# Fitting a nanobody to an Enterococcus phosphoesterase

The site on this Enterococcus phosphoesterase mixes leucines and a tyrosine with charged and polar side chains. Covering nonpolar surface generally favors binding, but a polar group stripped of water needs a new hydrogen-bond partner, and a binder has to balance the two.

Target sequence: MKALIVSDSHGATEELQLLRQRYEGIVDVMLHCGDSELPEDHPALQGFQVVNGNRDLYGSTFQEEYLNEIKGTTIYMVHGHWHGIKYSFKKVANRAKELNATIVCFGHSHVREASMVDQVLCINPGSFRFPKRYLEKSYVILTCDEHTNIVRFYDEKHKEINKFEISK

Starting nanobody: QVQLVESGGGLVQAGGSLRLSCVVSGSTYNVLISGWYRQAPGKQRELVAAITSGGSTRYVDSVKGRFTISKDNAKKTVYLQMNSLKPEDTADYFCNLVLQSRRLEVVWGQGTQVTVSS

Folding the sequences together gives this model.
């Protein structure tokens, strides 16, 4: 399974549309962890599974949580603004375990990170527009095979900037 | 309001079989996943089996080849066929549903006890 994961694009419309075009047909799923600040039917979001963030328009119809199984991997996605993710990933990891997911993706903090918490792979792709702590705007390509999960962070120029690899 | 009622538990000898049923009542919308979990005394609740709306199944390693999860949408029932039962399968068995609205709702049943003796 291969997934594109992006978050907190905050109206970076053209950049998001180019990102979609680059990976559409290459990855199994395209995930946006919220704060796109775009309407639900916007062309740049076409093909993405999108969750609601705290900066998205009041009254939007984005789902608050996303869950799916893709090629044997169950992924949970939420923006994280109600889950204290700036302090701990335990709440989102516990929610993922409740939902029988081994991977959780979220955003909100604009700080890219990948780590294992309570046997759940926790992924924040960072912000595609307004990164915090680090200088790079970023997104993730997640690769899951039978033995390994690999989280690759890329900058907006599509250069790999970091990698997190963990055995299953 | 959605309610789940498990049945089919009981006492069985090692090597025997049981079929658990989880009957769903109330209004259901977008059921994404149905699951069976178990909890032995003093242990944490663990996944046993799950089935997605599309029919994909997942099992914990210790039950693969012995247990089968299935569903009957017309009867609003989720089943767990348990074959070749072992004493370590002794636990309270719970079904759940994961429902999609704007949020994911998890609904649990009350549980049914399975005891496997040798």
């Amino acid at each position: 399974m291969k997934a594109l994961i992006v978050s907190d694009s905050h109206g970076a419309t053209e950049e998001l549309q180019l990102l979609r075009q680059r990976y559409e047909g290459i990855v199994d799923v395209m995930l946006h962890c919220g704060d796109s600040e775009l309407p639900e039917d916007h062309p740049a979001l076409q093909g993405f599974q999108v969750v609601n963030g705290n900066r998205d328009l009041y009254g939007s119809t984005f789902q608050e949580e996303y869950l799916n199984e893709i090629k044997g991997t169950t992924i949970y996605m939420v923006h994280g603004h109600w889950h204290g993710i700036k302090y701990s990933f335990k709440k989102v990891a516990n929610r993922a375990k409740e939902l029988n997911a081994t991977i959780v993706c979220f955003g909100h903090s604009h700080v890219r990170e990948a780590s294992m918490v309570d046997q759940v792979l926790c992924i924040n792709p960072g912000s595609f527009r307004f990164p915090k702590r680090y200088l790079e705007k970023s997104y993730v390509i997640l690769t899951c095979d039978e033995h390994t999960n690999i989280v690759r962070f890329y900058d907006e120029k599509h250069k790999e900037i970091n990698k997190f690899e963990i055995s299953k | 309001q959605v309610q789940l009622v498990e049945s089919g538990g009981g006492l069985v000898q090692a090597g025997g079989s049981l079929r658990l049923s989880c009957v769903v009542s109330g209004s259901t919308y977008n059921v994404l996943i149905s699951g069976w979990y178990r909890q032995a005394p003093g242990k944490q609740r663990e996944l046993v089996a799950a089935i997605t709306s599309g029919g994909s199944t997942r099992y914990v390693d210790s039950v693969k080849g012995r247990f089968t999860i299935s569903k009957d949408n017309a009867k609003k029932t989720v089943y767990l066929q348990m074959n070749s039962l072992k004493p370590e399968d002794t636990a309270d068995y719970f079904c759940n549903l994961v429902l999609q609205s704007r949020r994911l709702e998890v609904v649990w049943g009350q549980g049914t006890q399975v005891t496997v003796s040798s």

Every structure and every effect on binding here comes from a computer model's assessment of the interface, with nothing measured. Residues are numbered sequentially along each chain, not by an antibody scheme, and all replacements are in the binder.

## 1. S56G/R58L

In CDR2, binder S56 grazes target E69, while binder R58 hydrogen-bonds to target T74 and the backbone of target N100. The mutant comes out behind in the prediction and is dropped. The model cannot place it reliably, so there are no new contacts to explain the result or divide the blame.

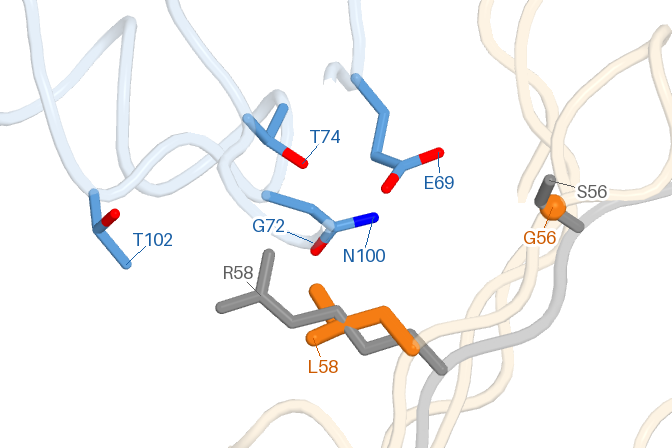
S56G/R58L near target E69, T74 and N100, with old side chains gray, new ones orange and target residues blue. Dashes in these pictures mark polar contacts in a single prediction; the discussion ignores those that don't recur across predictions.

## 2. R103N/L104F

In CDR3, binder R103 rests against target E64. Binder L104 nestles among target E65, L67, Y76 and L99, and its backbone hydrogen-bonds to target E65 and R95. The result is a predicted loss, with no dependable pose. Phenylalanine may fit poorly where leucine sits, though the accompanying replacement could also matter.

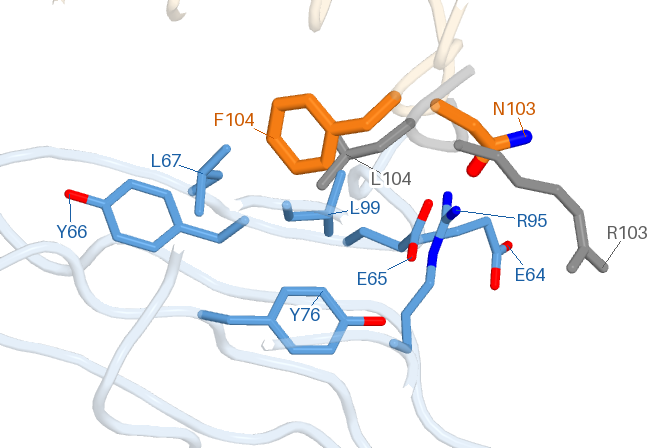
R103N/L104F with target E64, E65, L67, Y76 and L99.

## 3. R58I/R102G

This mutant replaces binder R58, the partner of target T74 and N100, together with R102 in CDR3. The latter forms a salt bridge with target E64 and hydrogen bonds to the target backbone at S60, F62, E64 and E65. Predicted affinity falls sharply, and the binding geometry is unresolved. Losing two sets of polar contacts at once is a plausible cause.

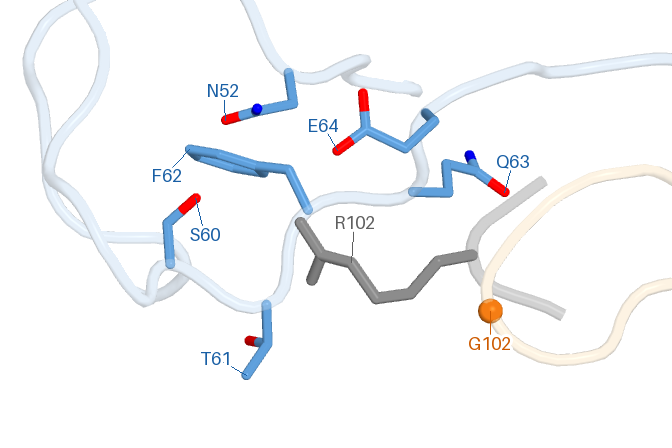
R102G overlaid on the earlier pose, near target S60, F62 and E64.

## 4. I33S

Binder I33, in CDR1, lies against target L67. With serine here, predicted binding is essentially unchanged, so the starting design stays.

The serine only brushes target L99 and N100. Elsewhere, binder Y37 gains a hydrogen bond to the target K97 backbone, binder T52 gains one to target E69, and binder A50 meets target N100. Bonds from binder R58 to target T74 and binder R102 to target E65 disappear. These gains and losses appear to cancel.

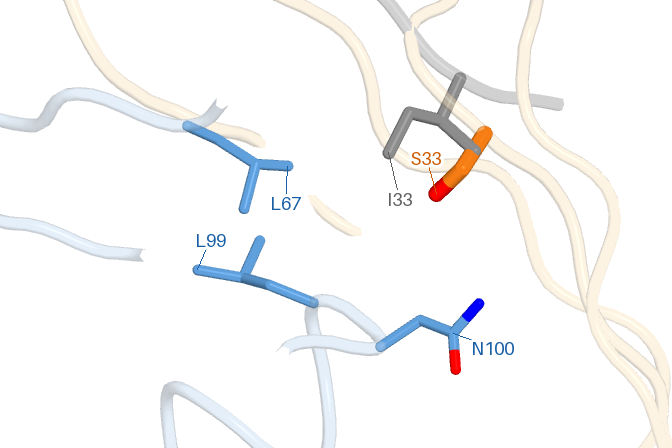
I33S beside target L67, L99 and N100.

## 5. L32Y/R58S

Binder L32, in CDR1, makes glancing contact with target L67, and binder R58 bonds to target T74 and N100. This pair underperforms in silico and is set aside. Without a trustworthy pose, the cost of adding tyrosine cannot be told from that of removing arginine.

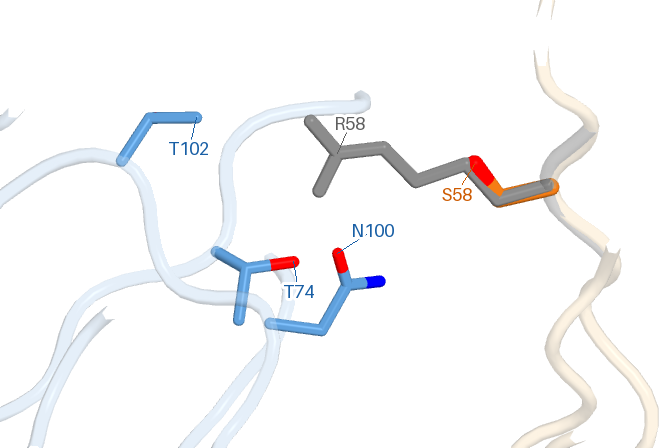
R58S overlaid on the earlier pose, near target T74, N100 and T102.

## 6. T52S/L104F

Binder T52, in CDR2, just reaches target E69, while binder L104 sits against target E65, L67, Y76 and L99. The mutant is predicted to bind more weakly, and its placement is uncertain. Both mutants carrying L104F lose ground, which suggests that a rigid aromatic ring suits this spot poorly, although neither tests it alone.

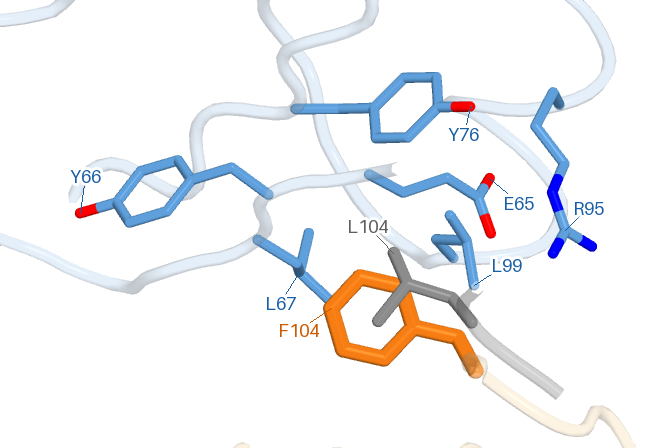
L104F among target E65, L67, Y76 and L99.

## 7. Y29S/R102G

Binder Y29, in CDR1, has no lasting target contact, whereas binder R102 holds its polar network around target E64. The prediction comes out about level, and the starting design remains the best design so far.

Neither new residue engages the target. Binder I33 moves from target L67 to N100, and binder S56 gains a hydrogen bond to target E69. Binder R58 lets go of target T74, as binder R103 does of target E64. Despite its many contacts, R102 seems dispensable here, perhaps because the interface readjusts.

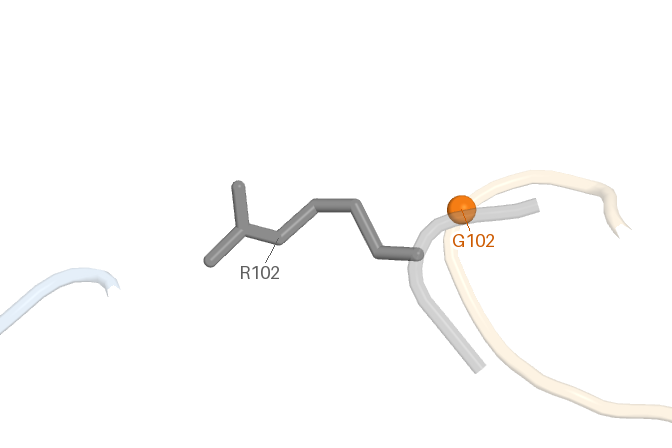
R102G with the old binder laid onto the new pose and no target residue close enough to draw.

## 8. I33S/R58L

Binder I33 touches target L67, and binder R58 bonds to target T74 and N100. Replacing both gives a predicted gain, and this becomes the best design so far.

Binder S33 now hydrogen-bonds to target N100, and binder L58 leans on target T102. Binder Y37 bonds to target N100 and the K97 backbone, and binder A50 also meets N100. Binder L47 leaves N100, while binder R102 releases target S60 and F62.

I33S alone is neutral and R58L loses when paired with S56G, so the benefit seems to depend on the combination. Two shorter side chains may let this face settle around target N100.

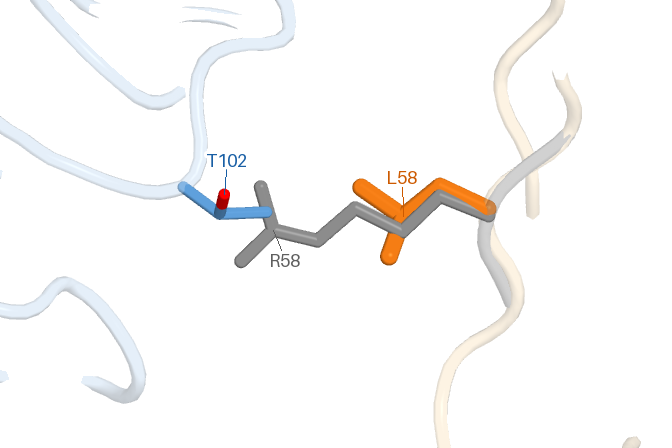
R58L beside target T102, with the old binder laid onto the new pose.

## 9. A50V

Binder A50, in CDR2, now rests on target N100. Valine comes out ahead in the prediction and is kept. It touches the same asparagine, while binder V106 gains contact with target L99 and binder L58 loses target T102. The two extra methyl groups probably fill space beside N100, since even a polar residue offers surface to pack against.

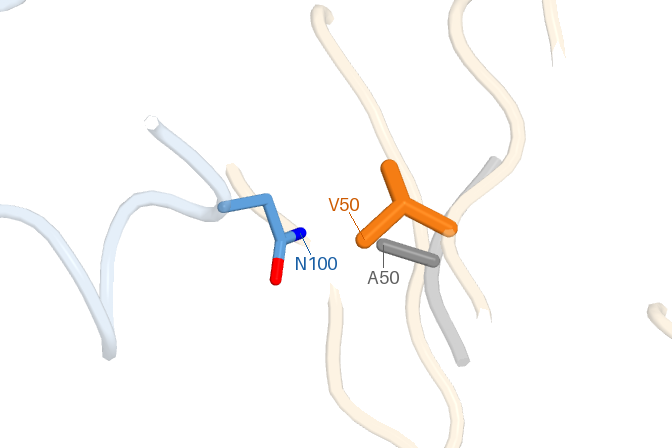
A50V beside target N100.

## 10. G35R

Binder G35, at the end of CDR1, scarcely reaches target N100. Predicted affinity falls with arginine, so glycine stays.

The arginine lies against target L99 and bonds to the backbone of target E98 and L99, and CDR3 picks up contacts too. However, the pose shifts: binder S33 and V50 lose target N100, and binder Y37 loses its bond to target K97. The long side chain likely displaces an arrangement worth more than its new bonds.

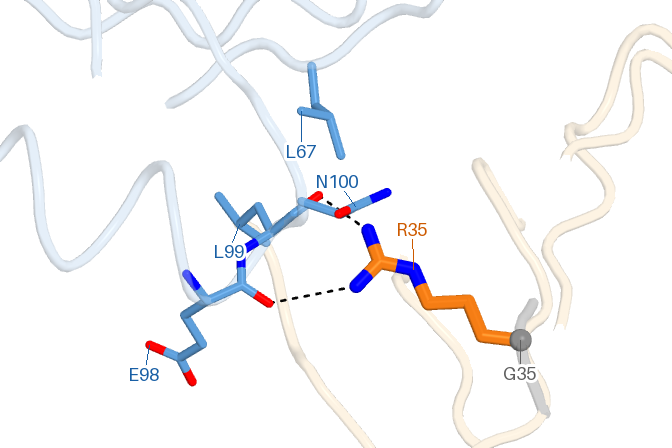
G35R near target E98, L99 and N100, with the old binder laid onto the new pose.

## 11. G54S

Binder G54, in CDR2, skims target E69. The serine mutant is predicted to bind more tightly and is carried forward. It adds a hydrogen bond to E69 with no other contact changes. A small hydroxyl is a good donor to a carboxylate, which probably explains the gain.

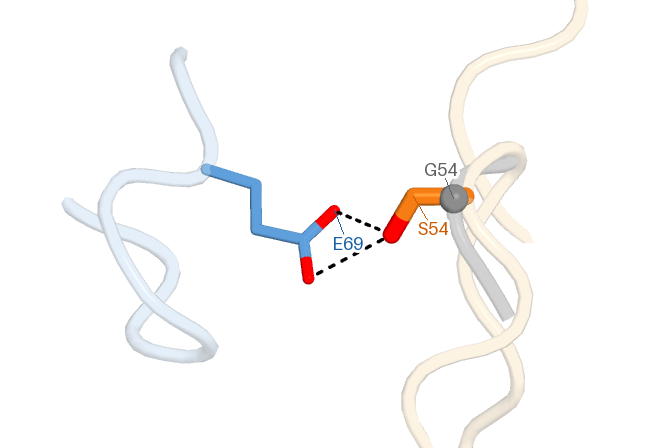
G54S beside target E69.

## 12. Q100R

Binder Q100, in CDR3, has no steady partner on the target. Arginine outperforms it in silico and joins the best design so far. The new residue hydrogen-bonds to the backbone of target L67, presumably because its greater length brings a donor within reach of the carbonyl.

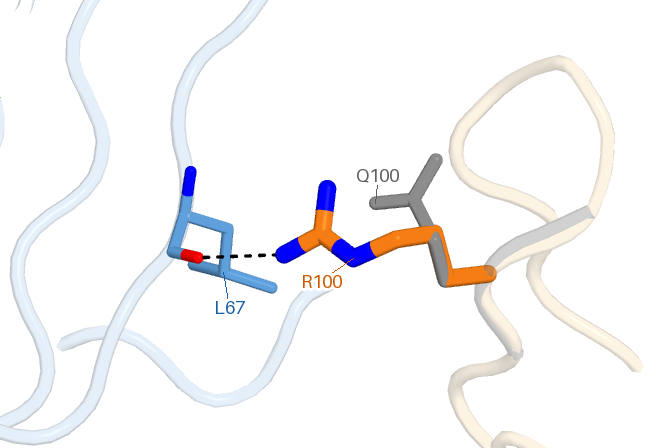
Q100R beside target L67.

## 13. S54G/S56G

At this stage, binder S54 and S56 in CDR2 both hydrogen-bond to target E69. The double replacement brings a predicted loss, so both serines stay. Neither glycine keeps a steady contact. The missing bonds to the carboxylate are the likely cause, and a more flexible loop may add to the cost.

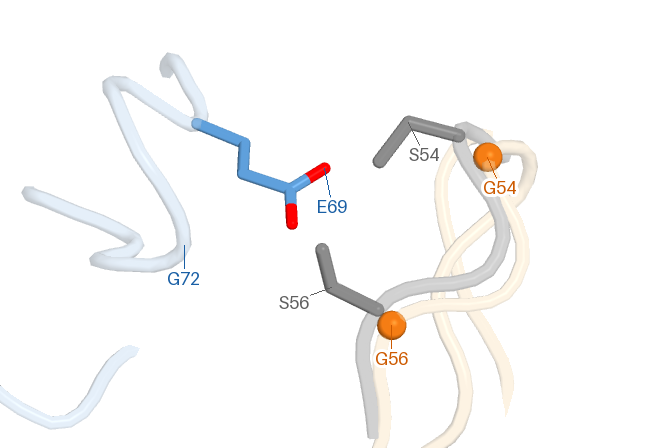
S54G/S56G near target E69 and G72.

## 14. V98Y

Binder V98, in CDR3, presses against target L99. Tyrosine comes out far behind in the prediction and is discarded. No reliable pose emerges, so the reason is conjecture, but a large phenol ring may not fit where the compact valine does.

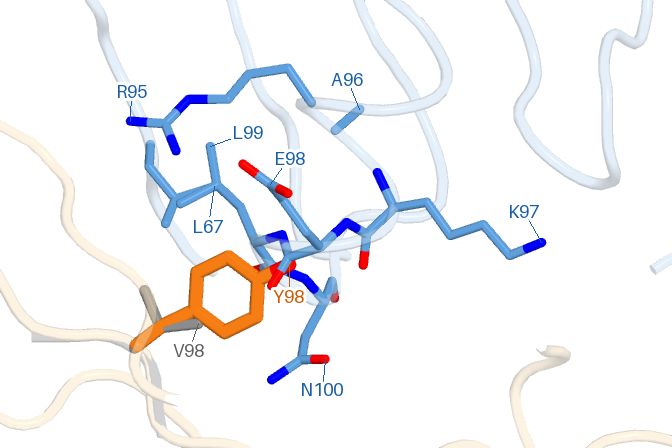
V98Y overlaid on the earlier pose, near target L67, E98, L99 and N100.

## 15. L32F/R103G

Binder L32 in CDR1 only grazes target L67, and binder R103 in CDR3 no longer has a stable contact. Predicted affinity rises, and both replacements are kept.

Binder F32 spreads across target L67, N68, E69 and T74, while binder G103 makes no lasting contact. A flat ring covering these strands is the likelier explanation, but the glycine could help by altering its loop, and the two are not tested separately.

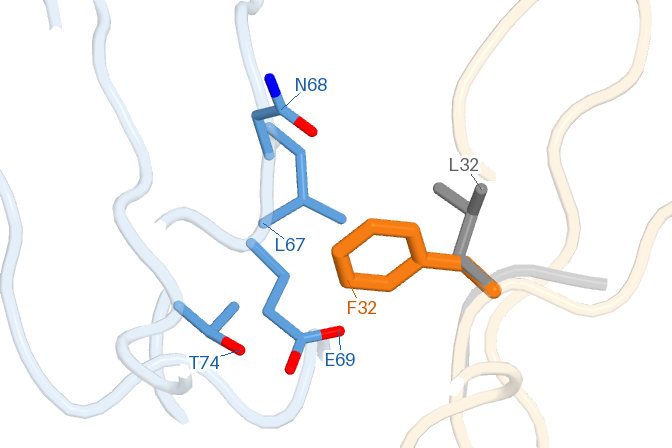
L32F with target L67, N68, E69 and T74.

## The resulting design and what the target wants

The best design overall carries L32F/I33S/A50V/G54S/R58L/Q100R/R103G. It comes out far ahead of the start in the prediction, with a confidently modelled interface.

Final sequence: QVQLVESGGGLVQAGGSLRLSCVVSGSTYNVFSSGWYRQAPGKQRELVAVITSSGSTLYVDSVKGRFTISKDNAKKTVYLQMNSLKPEDTADYFCNLVLRSRGLEVVWGQGTQVTVSS

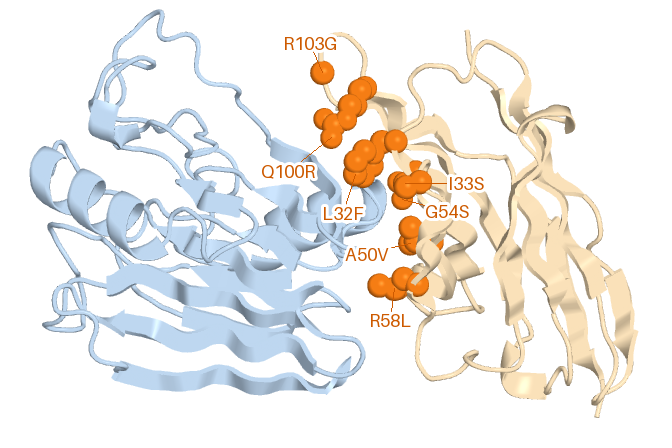
The whole final complex, with the target pale blue, the binder pale orange and side chains that differ from the start as orange spheres.

The predictions favor surrounding target N100 with hydrogen-bond partners (binder S33, Y37 and N96) and compact nonpolar side chains (binder V50 and V98). For target E69 they favor small hydroxyl donors, supplied by binder T52, S54 and S56.

Aliphatic side chains at binder positions 98, 104 and 106 cover target L99. The favored design also has an aromatic ring at binder 32 across the target strands, a leucine at binder 58 against target T102, and a long donor at binder 100 reaching the target L67 backbone. The framework contributes as well, with binder Y37 and R45 at target K97, binder L47 at target Q119 and binder W108 on target E98.

The predictions argue against bulk at binder positions 35 and 98, probably against phenylalanine at 104, and against removing the serines at 54 and 56 together. Binder position 58 calls for care, since replacing its arginine gives a predicted gain only alongside I33S.